A lysine near the N terminus of the target, a DUF91 domain-containing protein, marks this site. It begins a short strand, just after a loop of serine, proline and glycine.

Target sequence: MSPGKFNYEERHKYPHLIGEDTAVWTRFISKFPDKFDTVDYDVKVGSGSNTESIPDQSSKNYWALLTKKRIDVIAHKNSFVTIIEVKKRASLFTLGQILGYRFLYLREHPELHMVKTLIVCESISQDDRDVLSHHGIDFLIA

Starting antibody Fv: VH: QITLKESGPTLVKPTQTLTLTCTVSGFSLSFKSVNWIRQPPGKALEWLGVILVKGRTYYNAAFMSRLTITKDNSKNQVVLTMNNMDPVDTATYYCARSNGASSYSTFAYWGQGTLVTVSS VL: DIQMTQSPSSLSASVGDRVTITCKASQDIDDDLAWYQQKPGKAPKLLIYDATTLETGVPDRFSGSGYGTDFTFTISSLQPEDIATYFCQQGYNHPLTFGQGTKLEIK

Predicted structure:
């Protein structure tokens, strides 16, 4: 298993994390500095939109890129891989994202038996926490 | 000014162990990973391995059994050790690091390289 | 291992010409592709990373495009100082792998 492409460390900016999510992720790293070894940011999964009607191969490739799903963070520790979504305010939308990402990621990585999931957020309502717990999805407050 | 410089022997005999030192300046090994790459004459570059900022190493599986990368942050040195050298290991050896915007797997800064010849 | 196949292996062009070199990965590497220039006796020089992003200080006549498996490197108007070997490199999975290179000559 290849490691992530970035060190797990505080940075001024992270690929495709913007605004308040950047601050949440930075605080998470500061609070849990040894939790992971390496990371990937903005990991594209899935097929993207159907491009059969687009005649030019270069335009097809570009359109598929723009329409793929994008995972905020894939984190690596030893042999374990964790899918992470970073939000200021997590919600049931975030649950939908992480369940979908796990499915697509596993489909594209048949060498992996399982992957862990984690929502990193500043806040999340009690009802949403209960729903996450029911689905076995972990979260951590940063 | 960011620099990397490879040093060590330029001629080794088959079966001997090669030790090369990459001396860095203008940055700290506590903040940047260092890769070793080699280029056999007239051939493509081959990635050998990387040592990450916290000291974890990853090696190309083709060399893993005889390759060790270590570092000493206080000396600004990264050391490549390659056992059981063979004439096919003749190459120019480079150390390299990324820029601050890319992953550690893209090489913006390279040493000048050192040619290591393996022959009887 | 991910194989990187470049085309053509060598190329002759005139000053001012548009030059195009292609690189194909044996599997999907997203946009984790870099392009390097190497002159004889010198270390490689990074020109482009993440398939399309120009390294600081690199002239804008150099560009890259592509995603997935098919990538293109372009020099919009060839200059005499662009004589070199050019090669691609994937950063997607270990081992990191390089194309064999394209030797560029001036006619």
């Amino acid at each position: 298993m290849s490691p992530g492409k970035f060190n797990y460390e505080e940075r001024h900016k992270y690929p495709h994390l913007i605004g308040e999510d950047t601050a949440v992720w930075t605080r998470f790293i500061s609070k849990f500095p040894d939790k992971f070894d390496t990371v990937d940011y903005d990991v594209k999964v899935g097929s993207g939109s159907n491009t059969e009607s687009i005649p030019d191969q270069s335009s097809k490739n570009y359109w598929a890129l723009l329409t793929k799903k994008r995972i905020d963070v894939i984190a690596h520790k030893n042999s374990f891989v964790t899918i992470i979504e970073v939000k200021k305010r997590a919600s049931l939308f975030t649950l939908g994202q992480i369940l979908g990402y796990r499915f697509l990621y596993l489909r594209e990585h048949p060498e992996l038996h399982m992957v862990k999931t984690l929502i990193v957020c500043e806040s999340i309502s009690q009802d949403d926490r209960d729903v996450l717990s029911h689905h076995g999805i972990d979260f951590l407050i940063a | 000014q960011i620099t990397l410089k490879e040093s060590g022997p330029t001629l080794v005999k088959p079966t001997q162990t090669l030790t090369l030192t990459c001396t860095v300046s203008g940055f700290s090994l506590s903040f940047k990973s260092v890769n070793w790459i080699r280029q056999p004459p007239g051939k493509a570059l081959e990635w050998l391995g990387v040592i990450l900022v916290k000291g974890r190493t990853y090696y190309n599986a083709a060399f893993m059994s005889r390759l060790t990368i270590t570092k000493d942050n206080s000396k600004n040195q990264v050391v490549l050790t390659m056992n059981n050298m063979d004439p096919v290991d003749t190459a120019t050896y480079y150390c390299a690091r990324s820029n601050g915007a890319s992953s550690y797997s893209t090489f913006a800064y390279w040493g000048q390289g050192t040619l290591v010849t393996v022959s009887s | 291992d991910i194989q990187m196949t470049q085309s053509p292996s060598s190329l002759s062009a005139s000053v001012g010409d548009r030059v195009t070199i292609t690189c194909k990965a044996s599997q999907d590497i997203d946009d984790d592709l870099a392009w390097y220039q190497q002159k004889p006796g010198k270390a490689p020089k990074l020109l482009i990373y993440d398939a399309t992003t120009l390294e600081t200080g690199v002239p804008d006549r150099f560009s890259g495009s592509g995603y997935g498996t098919d990538f293109t490197f372009t020099i919009s108007s060839l200059q005499p100082e662009d004589i070199a070997t050019y090669f691609c490199q994937q950063g997607y999975n270990h081992p990191l792998t390089f194309g064999q290179g394209t030797k560029l000559e001036i006619k």

Binder residues carry HC (heavy chain) or LC (light chain), unprefixed residues belong to the target, and numbering is sequential along each chain. Every structure and binding outcome here is computed, and none is measured.

## HC L52H

The mutation puts histidine in place of a CDR-H2 leucine, whose contacts are unknown because the starting design has no reliable placement on the target. Taken on its own, HC L52H appears to disfavor predicted binding. The mutant's placement is also uncertain, leaving no structural explanation.

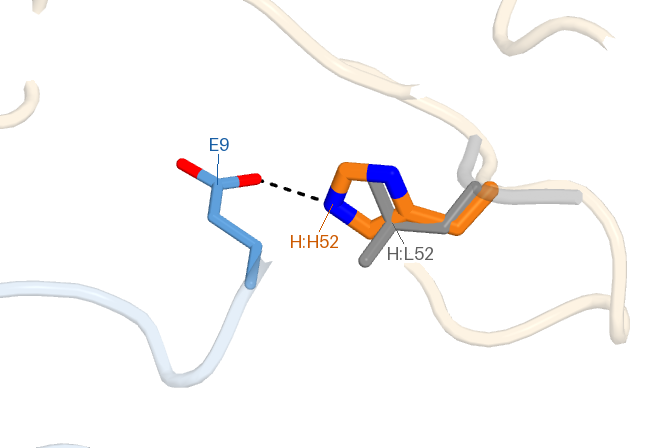
HC L52H near E9, with the old binder laid onto the new pose, the old side chain gray, the new one orange and the target blue. Throughout, dashed lines are the polar contacts of just the one model drawn; the description keeps to bonds found in a majority of the models.

## HC S102H

A CDR-H3 serine, also without known partners, becomes a bulkier histidine. If HC S102H is introduced, the predicted verdict for binding is impairment. The complex stays too uncertain to say why.

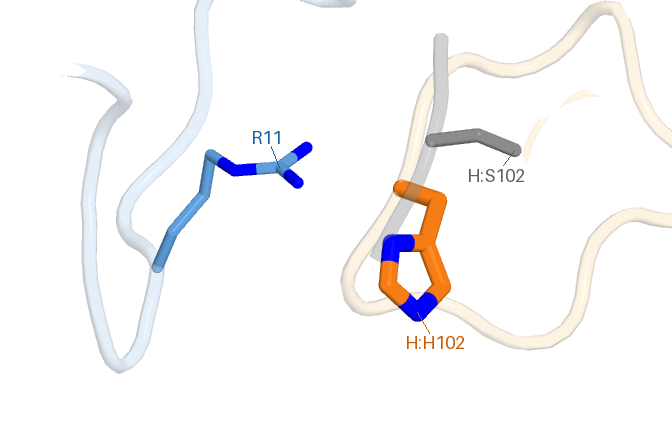
HC S102H beside target R11.

## LC H94E

This mutation makes a CDR-L3 histidine acidic, again with no established contacts to go on. The LC H94E mutant is expected to bind less tightly than the running best. No dependable pose emerges, and the starting design stays.

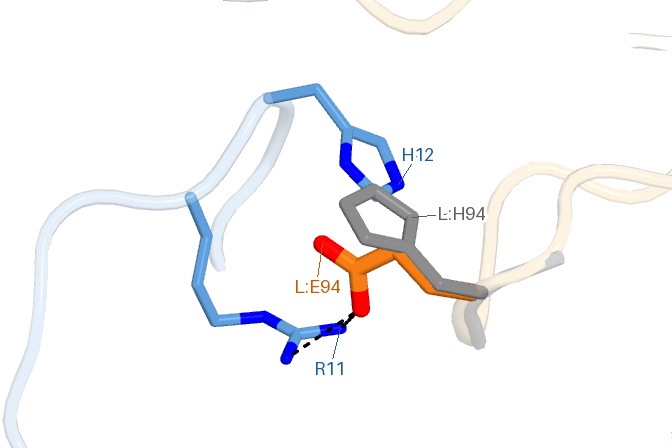
LC H94E near R11 and H12, with the old binder laid onto the new pose.

## HC S105R

Another CDR-H3 serine with undefined contacts becomes a long, positively charged arginine. The HC S105R mutant is a keeper, predicted to bind far better. The complex now has a credible pose, in which the arginine hydrogen-bonds to the P3 backbone and rests against K5. Its reach probably lets it secure the target's N-terminal segment where serine cannot. This becomes the running best.

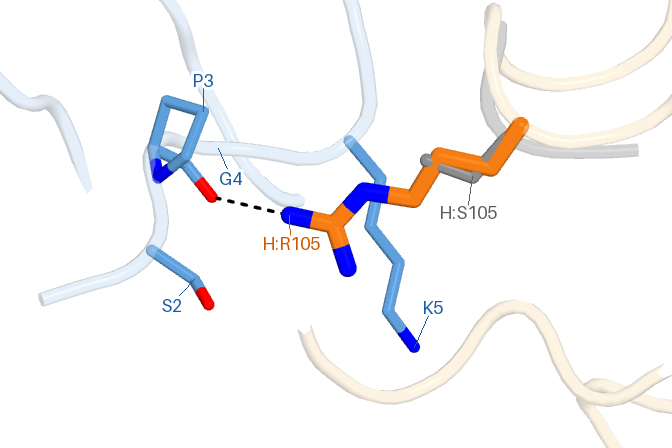
HC S105R with target S2, P3, G4 and K5.

## HC Y104F, HC R105K and LC N93H

HC Y104 lies against P3 and K5 and shares a backbone hydrogen bond with K5. HC R105 holds the P3 backbone and touches K5, while LC N93 grazes S2. Together, the three mutations appear detrimental to modelled binding.

The phenylalanine keeps the tyrosine's contacts and adds F6 and T38, the lysine keeps the P3 bond but leaves K5, and the histidine still grazes S2. Elsewhere, HC S103 loses F6 and HC R56 bonds to the N78 backbone. Losing the hydroxyl or the guanidinium may matter, but this mutant cannot separate them.

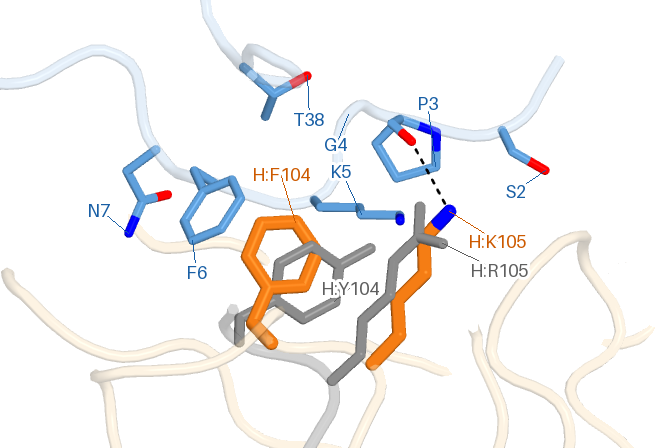
HC Y104F and HC R105K with target S2 through N7 and T38.

## HC Y104F

Here the only change is removal of the hydroxyl from the tyrosine lying against P3 and K5. With HC Y104F, binding drops, per model. The ring keeps its packing and backbone bond with K5 but trades P3 for F6. The hydroxyl may help seat the ring along this polar stretch of backbone.

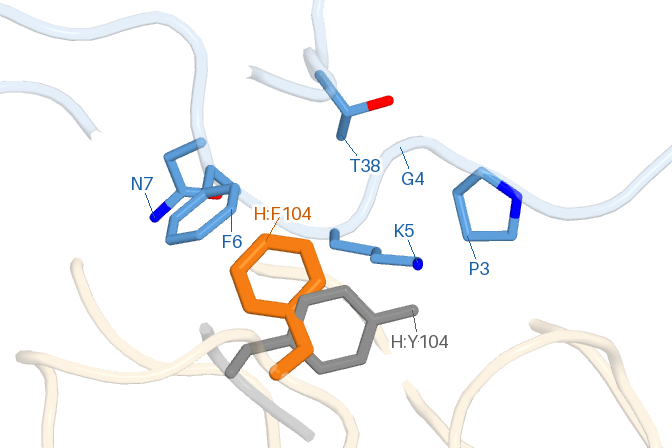
HC Y104F among target P3 through N7 and T38.

## HC Y104W

The same tyrosine, with its P3 and K5 contacts, now becomes tryptophan. Taken on its own, HC Y104W appears to strongly disfavor predicted binding. The indole touches only F6, and the backbone bond to K5 is gone. New hydrogen bonds from HC R56 to N78 and from LC N93 to S2 do not compensate. The larger ring probably cannot fit while the backbones stay paired.

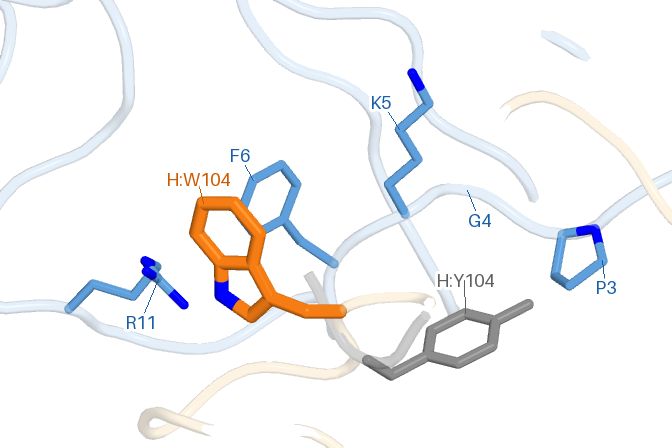
HC Y104W with target P3 through F6 and R11.

## HC A101D, HC Y104R and LC H94L

HC A101 brushes F6 and R11, HC Y104 sits on P3 and K5, and LC H94 meets P3 and has a backbone hydrogen bond to S2. If all three mutations are introduced, the computed verdict is impairment.

The aspartate finds no lasting partner, and the leucine touches S2 and P3 without the hydrogen bond. The arginine retains the K5 contacts and bonds to N7 and the G4 backbone. These new bonds apparently fail to offset the losses, though no single mutation can be blamed.

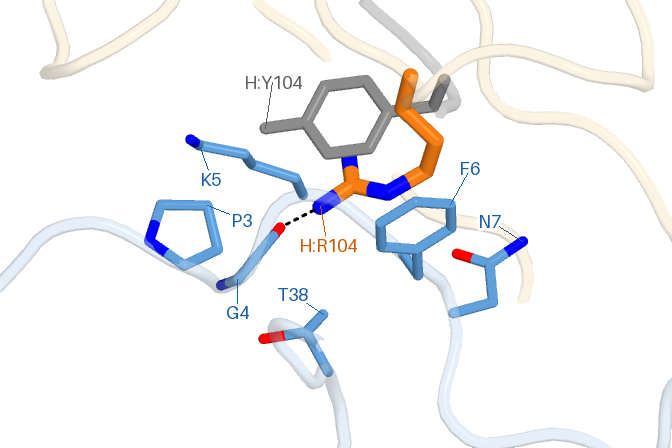
HC Y104R among target P3 through N7 and T38.

## HC K54W, HC Y58I and LC H94S

In CDR-H2, HC K54 forms a salt bridge with D34 and bonds to the F36 backbone. HC Y58 and LC H94 both touch P3, and the latter also bonds to S2. The triple mutant is expected to bind far less tightly than the running best. It can no longer be placed reliably, plausibly because a charge pair and the rings around P3 disappear together.

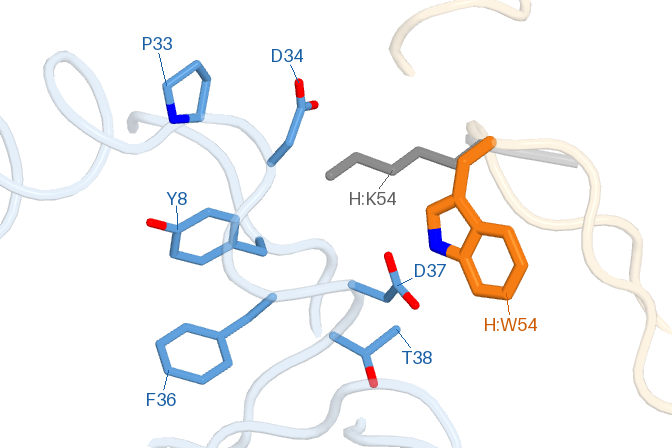
HC K54W near Y8, P33, D34 and F36 through T38, with the mutant laid onto the earlier design's pose.

## LC D32E

LC D32 in CDR-L1 sits against K5 and forms a salt bridge with it. Glutamate keeps the charge and adds a methylene. The LC D32E mutant is one to drop, predicted to bind far worse. The pose becomes uncertain, which suggests that pairing with K5 depends on the acid's length as well as its charge.

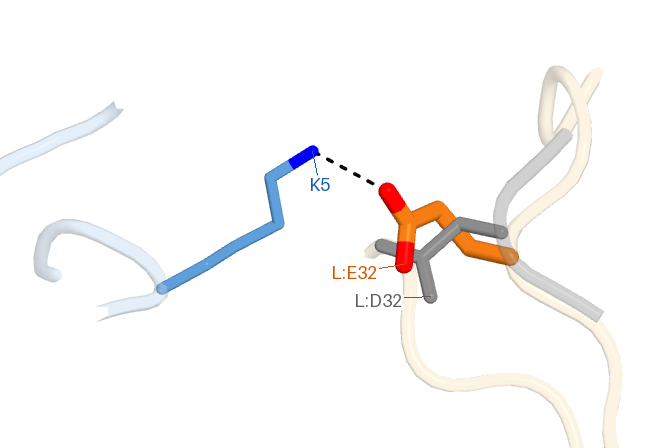
LC D32E beside target K5.

## HC F31N, HC V53I and HC A101F

HC F31 in CDR-H1 skims N7 and E9, HC V53 rests on N7, and HC A101 lightly touches F6 and R11. The combination appears beneficial to modelled binding, and all three mutations enter the running best.

The asparagine skims only E9, the isoleucine stays on N7, and the phenylalanine remains at the fringe of F6 and R11. HC Y104 also loses its P3 contact. These small shifts do not explain the gain or show which mutation supplies it.

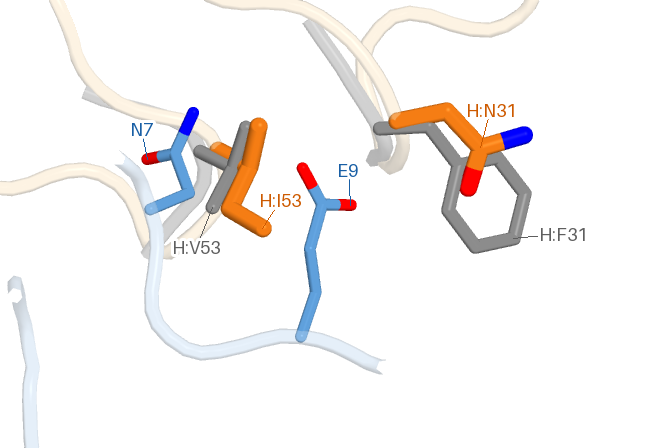
HC V53I and HC F31N with target N7 and E9.

## HC Y58R

The CDR-H2 tyrosine lying against P3 becomes arginine. With HC Y58R, binding falls sharply, per model, and no trustworthy pose remains. Aromatic rings pack well against proline, and a flexible, charged chain is probably a poor substitute. The earlier mutant with isoleucine here fits that reading, although it carries other mutations.

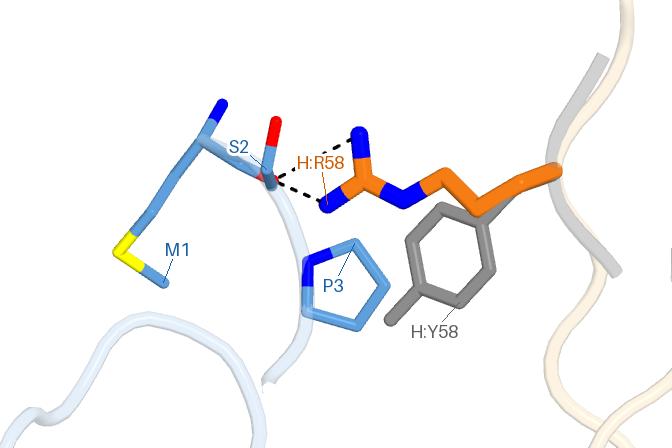
HC Y58R with target M1, S2 and P3.

## HC R56L

HC R56 in CDR-H2 forms a salt bridge with D37, and leucine removes its charge. Taken on its own, HC R56L appears to favor predicted binding, and it joins the running best. The leucine packs against D37. An exposed salt bridge may barely repay the cost of desolvating and ordering an arginine, so a compact nonpolar contact could serve better.

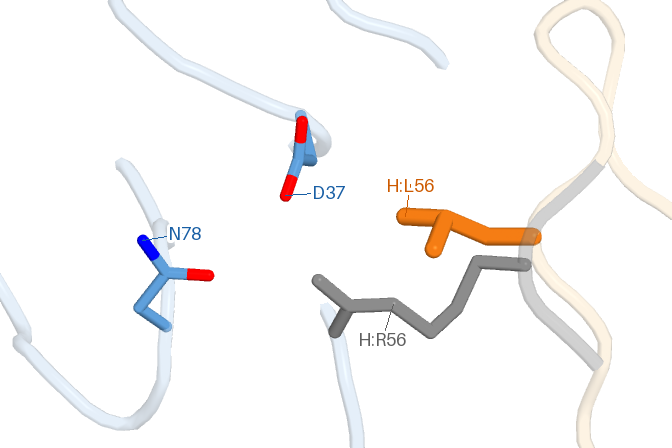
HC R56L with target D37 and N78.

## HC K54S

HC K54, which now bonds to the P3-distal loop at the P33 backbone and pairs with D34, is shortened to serine. If HC K54S is introduced, the predicted verdict is impairment. Serine makes no persistent contact, presumably lacking both the reach and the charge. Unlike the salt bridge to D37, this one seems worth keeping.

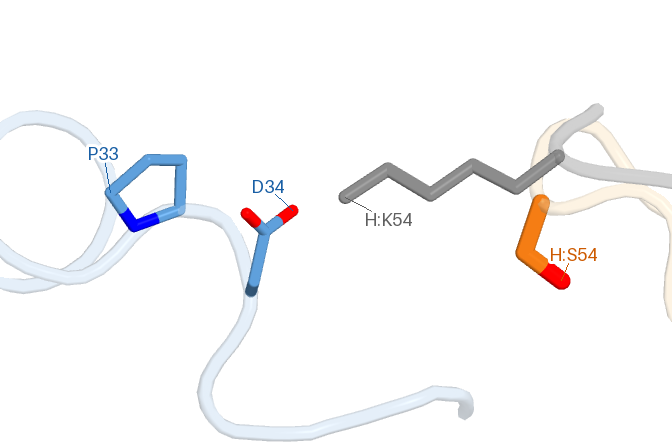
HC K54S with target P33 and D34.

## HC S103E

The small CDR-H3 serine tucked against K5 and F6 becomes glutamate. The HC S103E mutant is expected to bind much less tightly than the running best. Glutamate touches the same residues without forming a salt bridge to K5, and HC G100 loses its backbone hydrogen bond to R11. The added bulk or charge likely disturbs the loop.

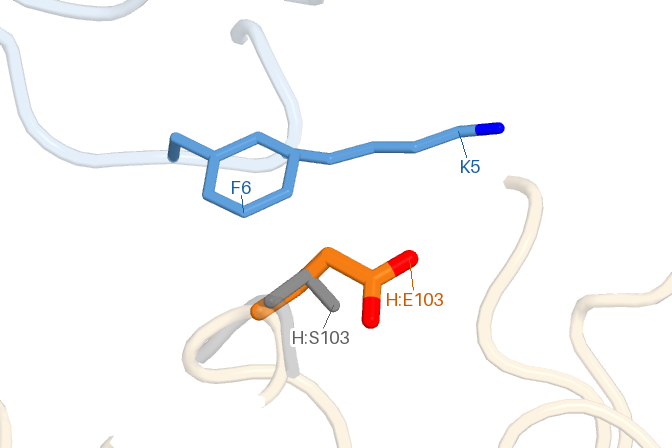
HC S103E with target K5 and F6.

## LC H94Y

Tyrosine replaces the histidine that touches P3 and makes a backbone hydrogen bond to S2. The LC H94Y mutant is a drop, with weaker predicted binding. It keeps P3 but loses the S2 bond, and a regained bond from HC K54 to the F36 backbone does not make up for it. Leucine here also lacks the S2 bond, so histidine may position CDR-L3 best.

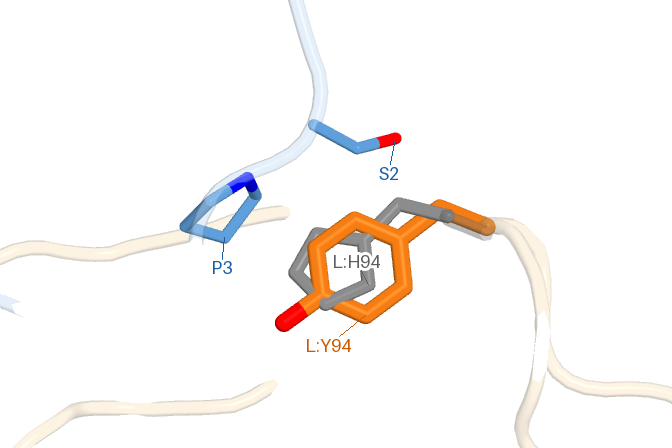
LC H94Y with target S2 and P3.

## The overall best design

The top-ranked design carries HC F31N, HC V53I, HC R56L, HC A101F and HC S105R. Its interface is confidently modelled, and it is predicted to bind far better than the start.

Final sequence: VH: QITLKESGPTLVKPTQTLTLTCTVSGFSLSNKSVNWIRQPPGKALEWLGVILIKGLTYYNAAFMSRLTITKDNSKNQVVLTMNNMDPVDTATYYCARSNGFSSYRTFAYWGQGTLVTVSS VL: DIQMTQSPSSLSASVGDRVTITCKASQDIDDDLAWYQQKPGKAPKLLIYDATTLETGVPDRFSGSGYGTDFTFTISSLQPEDIATYFCQQGYNHPLTFGQGTKLEIK

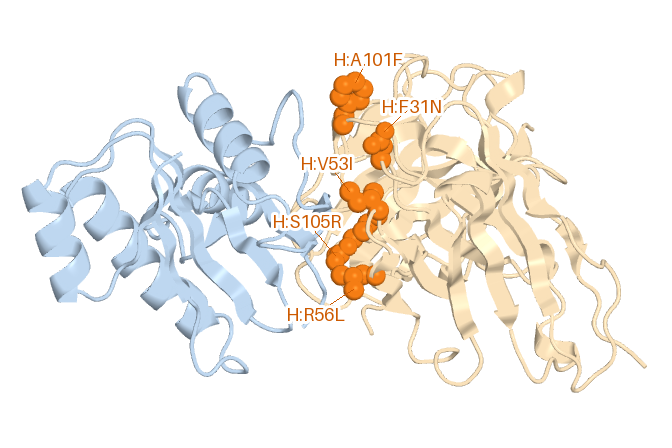
The whole final complex, with the target pale blue, the binder pale orange and side chains that differ from the start as orange spheres.

The predictions favor a binder that grips the target from S2 to N7, centered on K5. That lysine is best met by a short acid at LC 32, a tyrosine at HC 104 that pairs with its backbone and also bonds to G4, and an arginine at HC 105 that reaches the P3 backbone. A small serine suits HC 103, beside K5 and F6, while P3 favors the rings of HC Y58 and LC H94.

Around this core, the predictions favor lysine at HC 54 for P33 and D34, and leucine over arginine at HC 56 against D37. HC S33 and HC I53 meet N7, HC G100 bonds to R11, LC N93 bonds to S2, and framework LC Y67 touches L65, though none is tested alone.

The changes to avoid are lengthening the acid that faces K5, putting glutamate at HC 103, shortening HC K54, and replacing the rings at HC 58, HC 104 or LC 94. Near K5, even conservative swaps cost predicted binding.